# Substitutions in a minibinder against a bacterial STAS domain-containing protein

Target sequence: MVSITCEEHDGVIVMSVDGEFFLDSIDYAEEMWKKQVAKRPKVIGINCKNIKFVDSSAIGILVKFLHSAMRAHIEMIIYDLSGTILNVFKTAKLGNFFNIMNGKQFEKIYLQQGRRGPHKK

Starting binder: MRELFRVFARAFPGEFRRYRENNAEFLRKRRRFFEEVEREVKDANPELVEPLREIFEASEEFLAAAA

The predicted pose of the binder on its target:
Amino acid sequence: MVSITCEEHDGVIVMSVDGEFFLDSIDYAEEMWKKQVAKRPKVIGINCKNIKFVDSSAIGILVKFLHSAMRAHIEMIIYDLSGTILNVFKTAKLGNFFNIMNGKQFEKIYLQQGRRGPHKK
Amino acid sequence: MRELFRVFARAFPGEFRRYRENNAEFLRKRRRFFEEVEREVKDANPELVEPLREIFEASEEFLAAAA
């Protein structure tokens, strides 16, 4: 079972994927993606930190999203991708097409603007 | 044994579970999905076609070995 939540941060959308992503999750994921693209963000970050299990359809949908982002002039970032899935990207020579980073790097580059530290209240 | 196959099997243990539960329908839907992705990207991003095919072939090889 997969849950996808989306958060907006001034032109940056974060799509957080939680749980298990299998072939039958494709329609749901694509519907959510299209809703975000329609908002015309500059950046969409895909948060993979809480993904528990995937099948190979996850690679297929990411390729489809990459193609979609290129056509819409949106920068797509994948972050906190598990090491085992990352190895598939590298071995299949897909890694150079995607911008993949850890969550701290993503926050520093794309979310630092508009972020506030703890308020004194 | 190909390196991609070993790396694939480590990353996608759930591929075997779907095969066992809905074999014929799962295989047909999976093939159809990957064919759709290839059709969408091949004109603008032909460099993605071969890697995508290798992923699909690794999945087919994994499922055949699990049978």

All structures and effects on binding were predicted computationally, and none was measured.

## F to L at position 33 and L to I at position 52

The candidate bearing these substitutions was predicted to bind less well than the starting design and was set aside. Binder F33 had lain across target L23, I26, S57, G60 and I61, whereas the smaller leucine reached only I26 and S57. Binder I52 rested against target V63, apparently too little to offset the lost aromatic surface.

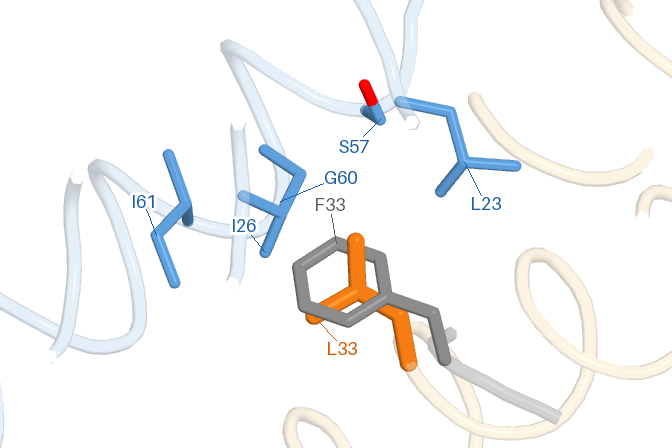
F to L at position 33 (old side chain gray, new orange), with target L23, I26, S57, G60 and I61 in blue. In every panel, a dashed line is a polar contact in that particular model; the text goes by what most predictions agree on, which may be fewer bonds.

## G to T at position 14, E to Q at position 15 and R to Q at position 18

Introducing these loop substitutions lowered predicted affinity, so the starting design stood. Binder E15 had hydrogen-bonded to target S56, including its backbone, and binder R18 had formed a salt bridge with target D24. The neutral glutamines preserved neither interaction, and the threonine found no lasting partner.

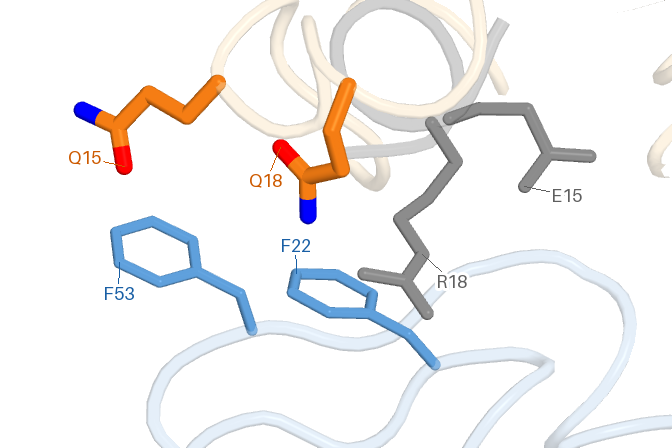
E to Q at position 15 and R to Q at position 18 near target F22 and F53, with the old binder overlaid on the new pose.

## F to L at position 34 and E to L at position 40

The effect of the two leucines was to weaken modelled binding, and neither was kept. Binder F34 had rested on target S56 and S57, contacts that L34 lacked. Binder L40 lay against target K64 and H67 but could not reproduce the glutamate's salt bridge to that lysine.

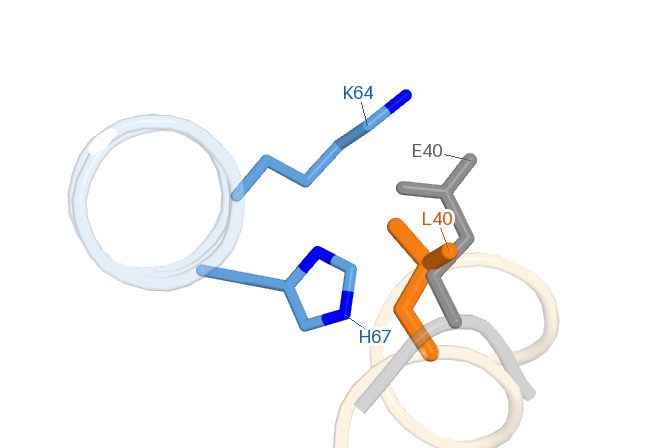
E to L at position 40, beside target K64 and H67.

## K to R at position 29 and S to G at position 59

This candidate bound better in the prediction and became the best design so far. Binder K29 had only grazed target L23, while the arginine lay against it and formed a salt bridge with target D24, plausibly through its longer reach. Binder G59 made no stable contact, but binder R30 gained a hydrogen bond to target S56.

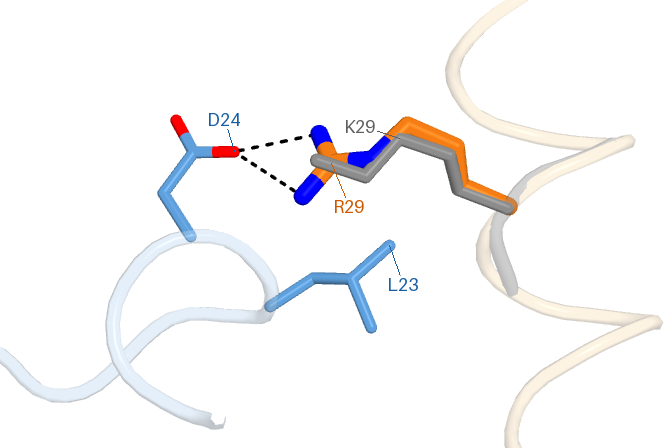
K to R at position 29, beside target L23 and D24.

## R to L at position 30 and N to L at position 45

The binder bearing these leucines was predicted to bind about as well as the best design so far, which was retained. Binder L30 exchanged the hydrogen bond to target S56 for contact with target L23 and S57. Binder L45 settled against target H67 and M70, which asparagine had scarcely reached. The gains and losses may have cancelled.

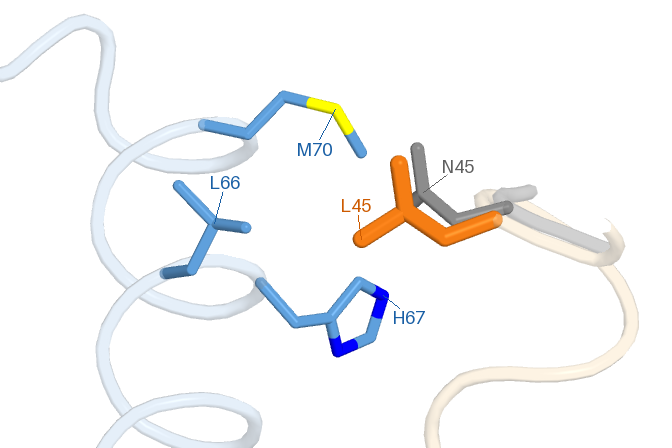
N to L at position 45, beside target L66, H67 and M70.

## R to T at position 30 and P to L at position 51

Introducing this pair sharply decreased predicted affinity, and it was discarded. The short threonine lost the hydrogen bond to target S56. Binder L51 reached target K93 and F97 as well as L94, the proline's partner, but removing proline may have disturbed the seating of the third helix.

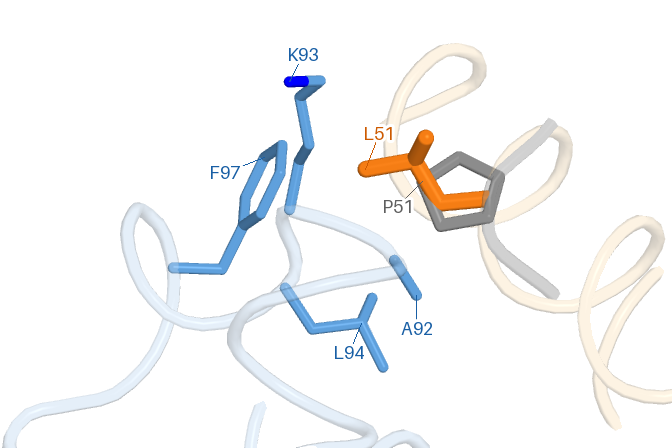
P to L at position 51, beside target A92, K93, L94 and F97.

## F to I at position 33 and F to E at position 34

These substitutions greatly weakened modelled binding and were dropped. Of the broad patch beneath binder F33, isoleucine retained only target I26. Binder E34 merely brushed target S56, where the ring had covered S56 and S57. Flat aromatic faces probably suited this surface of small side chains better than a branched or charged group.

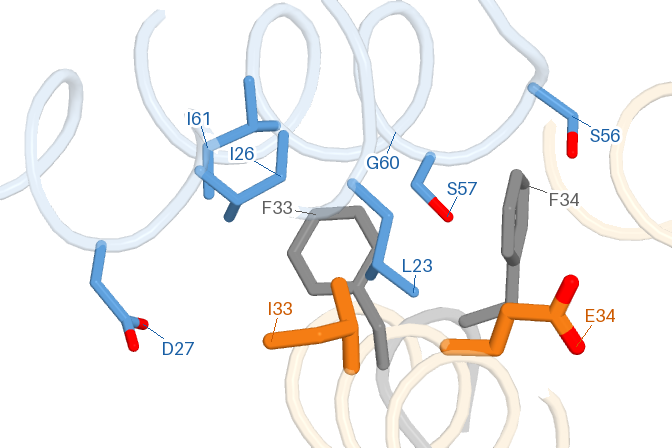
F to I at position 33 and F to E at position 34, with target L23, I26, S56, S57, G60 and I61.

## E to A at position 15 and P to L at position 51

This candidate was computed to bind worse than the best design so far and was rejected. Alanine could not replace the hydrogen bonds from binder E15 to target S56, and nearby binder F12 lost contact with target S56 and I59. Binder L51 again spread over target K93, L94 and F97 without rescuing the pair.

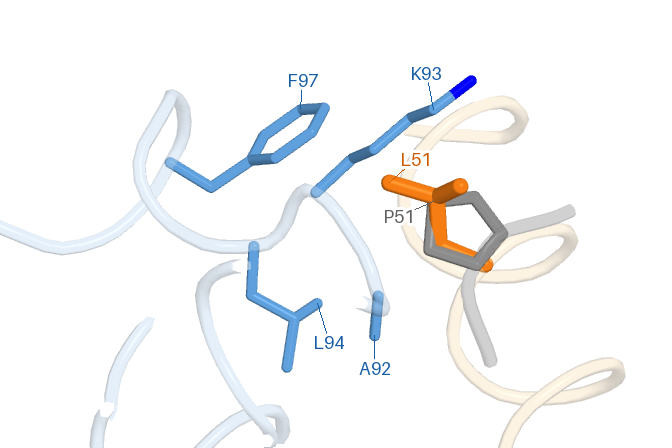
P to L at position 51, among target A92, K93, L94 and F97.

## G to E at position 14, N to P at position 23 and N to L at position 45

The binder bearing these substitutions was predicted to hold the target better, and all three were carried forward. Binder E14 supplied a side chain to lie against the rings of target F22 and F53, and binder L45 offered nonpolar surface to target H67 and M70. Binder P23 made no lasting contact, though it may have steadied the start of the second helix. Their separate contributions remained unresolved.

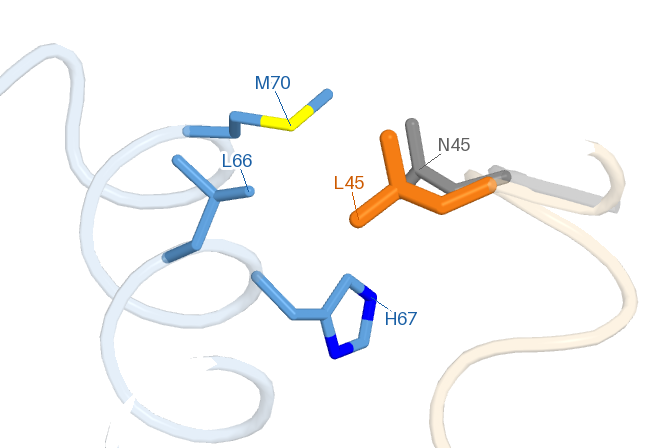
N to L at position 45, near target L66, H67 and M70.

## E to S at position 40 and V to K at position 41

Introducing serine and lysine reduced predicted affinity, so neither was adopted. Binder S40 gave up the salt bridge to target K64. Binder K41 gained a hydrogen bond to target H67 but placed a positive charge against target K64, probably an unfavorable exchange.

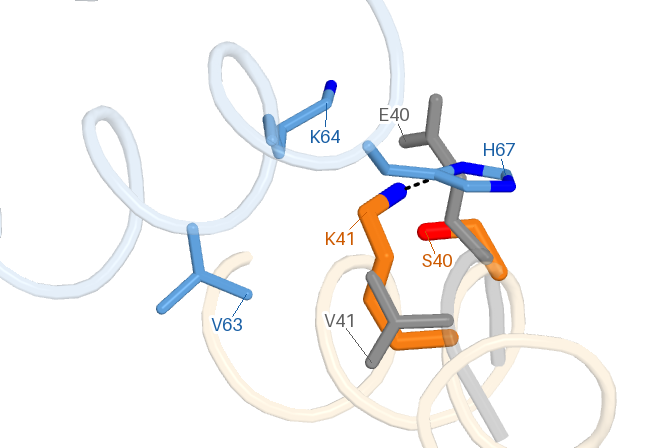
E to S at position 40 and V to K at position 41, with target V63, K64 and H67.

## E to K at position 3 and F to L at position 8

The modelled effect of this pair was weaker binding, and it was set aside. Binder position 3 touched target T91 with either charge. Binder L8 met target V88 instead of S56, and binder A11 lost target I85, suggesting that the ring had helped position the first helix.

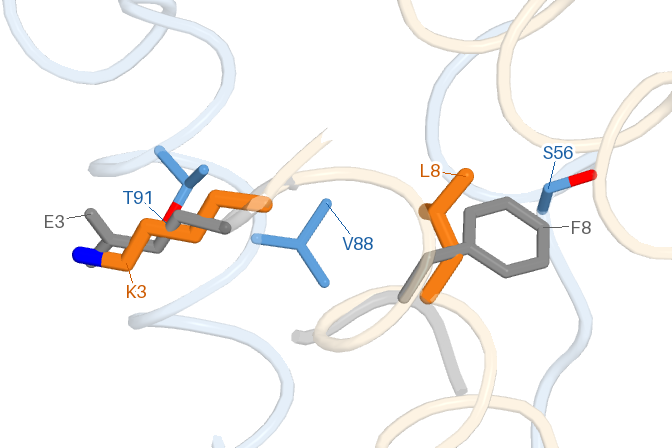
E to K at position 3 and F to L at position 8, with target S56, V88 and T91.

## F to M at position 26 and L to V at position 48

This candidate was predicted to bind about the same as the best design so far and did not replace it. Binder M26 preserved contact with target L23, while binder V48 kept target F97 and added L94. Both sites appeared to tolerate another hydrophobic side chain.

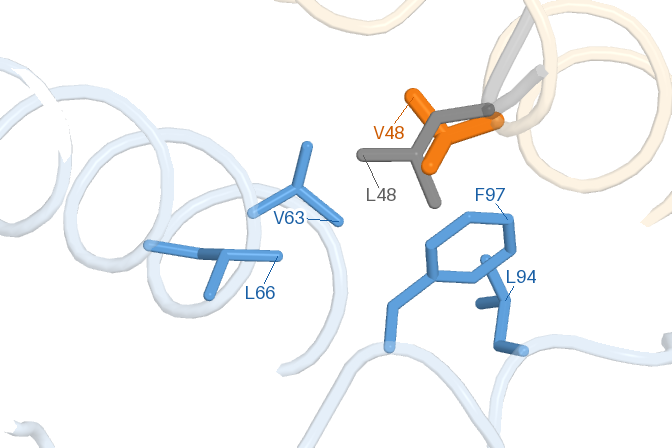
L to V at position 48, with target V63, L66, L94 and F97.

## F to L at position 8 and R to K at position 29

The binder bearing these substitutions held the target less well in the prediction and was discarded. Binder K29 still touched target L23 but lacked the salt bridge to D24. Binder L8 again shifted from target S56 to V88, and binder A11 again lost target I85, so either substitution could have been responsible.

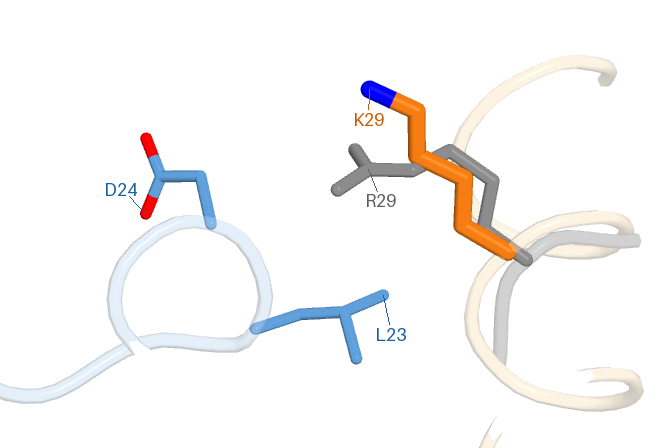
R to K at position 29, beside target L23 and D24.

## E to R at position 15 and L to I at position 52

Introducing this pair caused a large fall in predicted affinity, and it was rejected. Binder R15 lay against target F22 and abandoned the hydrogen bonds to target S56, while binder E14 lost target F22 and F53. Binder position 52 kept target V63, making disruption of the loop the likelier cause.

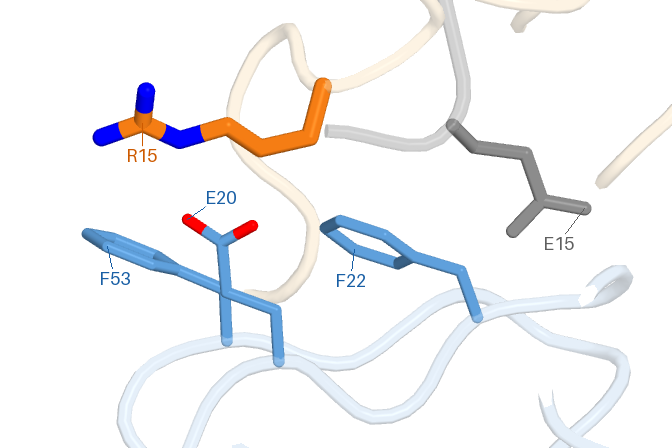
E to R at position 15 near target E20, F22 and F53, with the old binder overlaid on the new pose.

## L to F at position 4 and A to V at position 44

These larger side chains weakened modelled binding and were not kept. Binder F4 added target V88 to T91 and A92, and binder V44 reached target H67. However, binder E3 lost target T91, binder I55 lost target A92 and binder R29 lost its salt bridge, so the added bulk may have displaced other contacts.

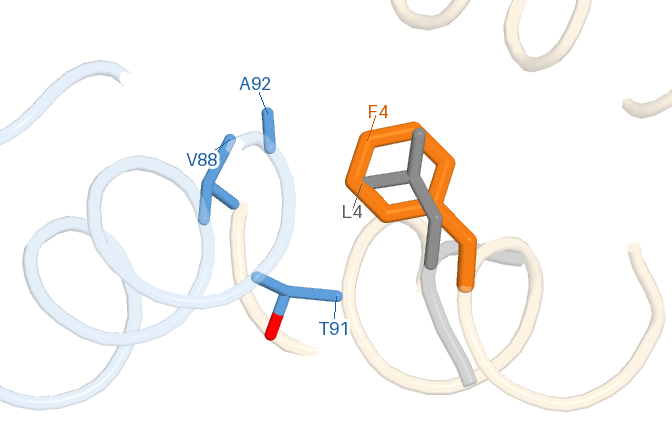
L to F at position 4, with target V88, T91 and A92.

## F to Y at position 12 and I to V at position 55

This candidate was computed to bind far worse and was dropped. Binder F12 had nestled among target V54, D55, S56, I59 and V88, but tyrosine retained only D55, perhaps because its hydroxyl was hard to bury there. The shorter binder V55 kept target I59 but lost A92.

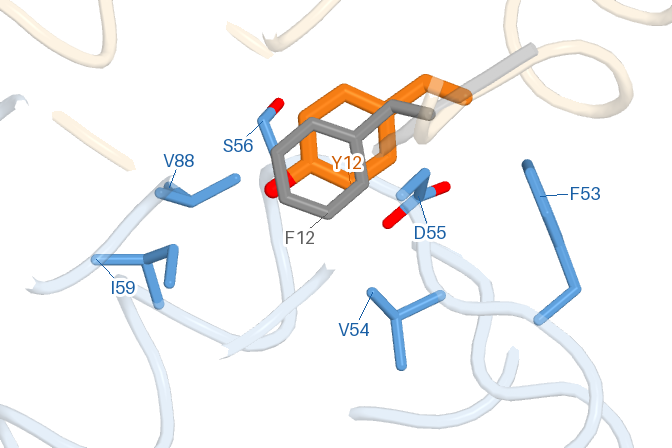
F to Y at position 12, with target F53, V54, D55, S56, I59 and V88.

## R to W at position 30, E to D at position 40 and A to V at position 44

The binder bearing these substitutions was predicted to bind far less well and was rejected. Binder W30 still hydrogen-bonded to target S56, binder D40 still paired with target K64, and binder V44 met target H67. The contacts did not explain so large a loss.

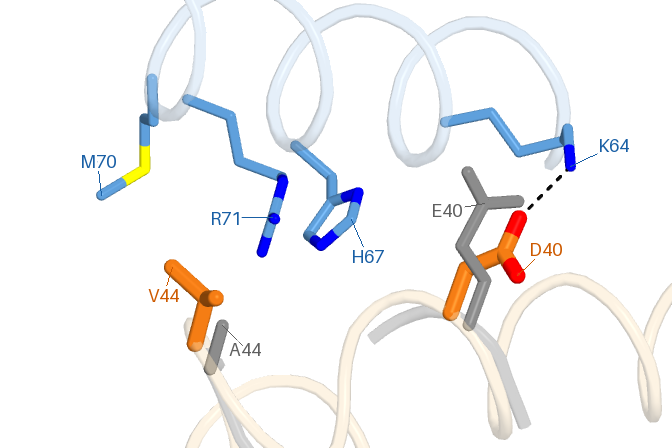
E to D at position 40 and A to V at position 44, with target K64, H67, M70 and R71.

## R to I at position 18 and R to L at position 30

Introducing these hydrophobic residues increased predicted affinity, and both were carried forward. Binder I18 traded a salt bridge with target D24 for close contact across target F22, L23 and D24. Binder L30 gave up the hydrogen bond to target S56 and rested on S57, while binder R17 gained a salt bridge to target E20. Covering this partly nonpolar patch may have outweighed the lost polar interactions, which included the salt bridge of binder R29.

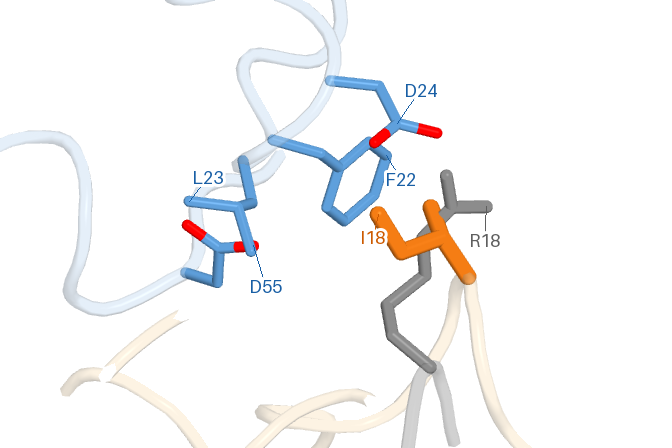
R to I at position 18, with target F22, L23, D24 and D55.

## V to T at position 7 and R to Q at position 17

The effect of this pair was to weaken predicted binding, leaving the best design so far unchanged. Binder Q17 lost the arginine's salt bridge to target E20 and its contact with target F22 and F53. Binder T7 kept target N87 and V88 and added T91, so the loss more plausibly arose at position 17.

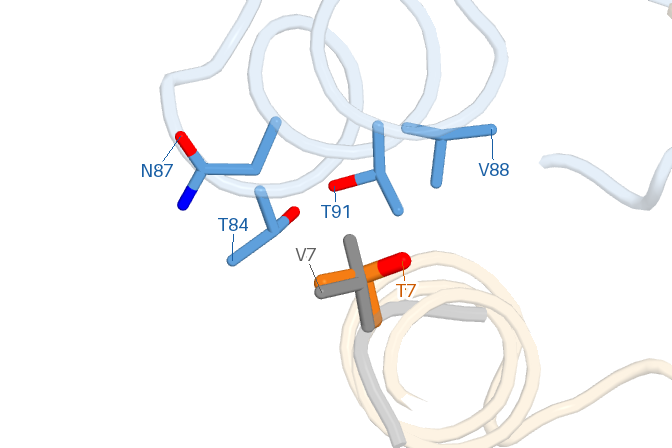
V to T at position 7, with target T84, N87, V88 and T91.

## The final design and what the predictions favored

The best design overall combined G to E at position 14, R to I at position 18, N to P at position 23, K to R at position 29, R to L at position 30, N to L at position 45 and S to G at position 59. It was predicted to bind far better than the starting design, with a confidently modelled interface.

Final binder: MRELFRVFARAFPEEFRIYRENPAEFLRRLRRFFEEVEREVKDALPELVEPLREIFEAGEEFLAAAA

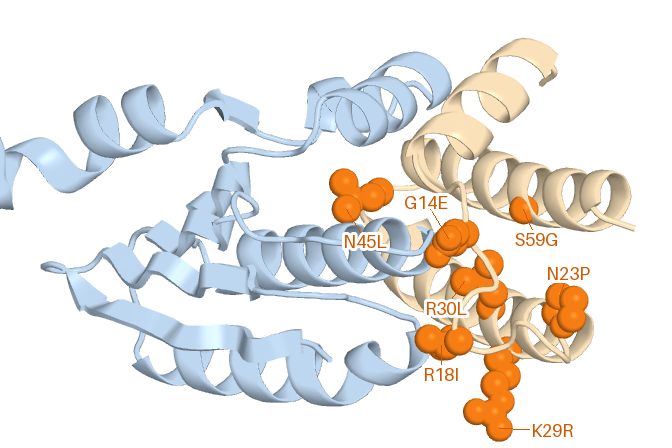
The final complex, with the target pale blue, the binder pale orange and the substituted side chains as orange spheres.

The predictions favored phenylalanine at binder positions 8, 12, 33 and 34, gathered around the target stretch from V54 to I61. Beside this core they favored binder E15 for hydrogen bonds to target S56, binder E40 opposite target K64, and binder R17 opposite target E20. The improved candidates also covered target F22, L23, F53 and S57 with binder E14 and the hydrophobic I18 and L30, and target H67 and M70 with binder L45. Binder positions 26 and 48 tolerated the other hydrophobic residues tried.

The predictions argued against shrinking the core rings or making them polar, replacing binder E15 or E40, placing leucine at position 51, and adding bulk at positions 4 and 44. Because substitutions were always made in groups, each of these preferences remained an inference from combined effects.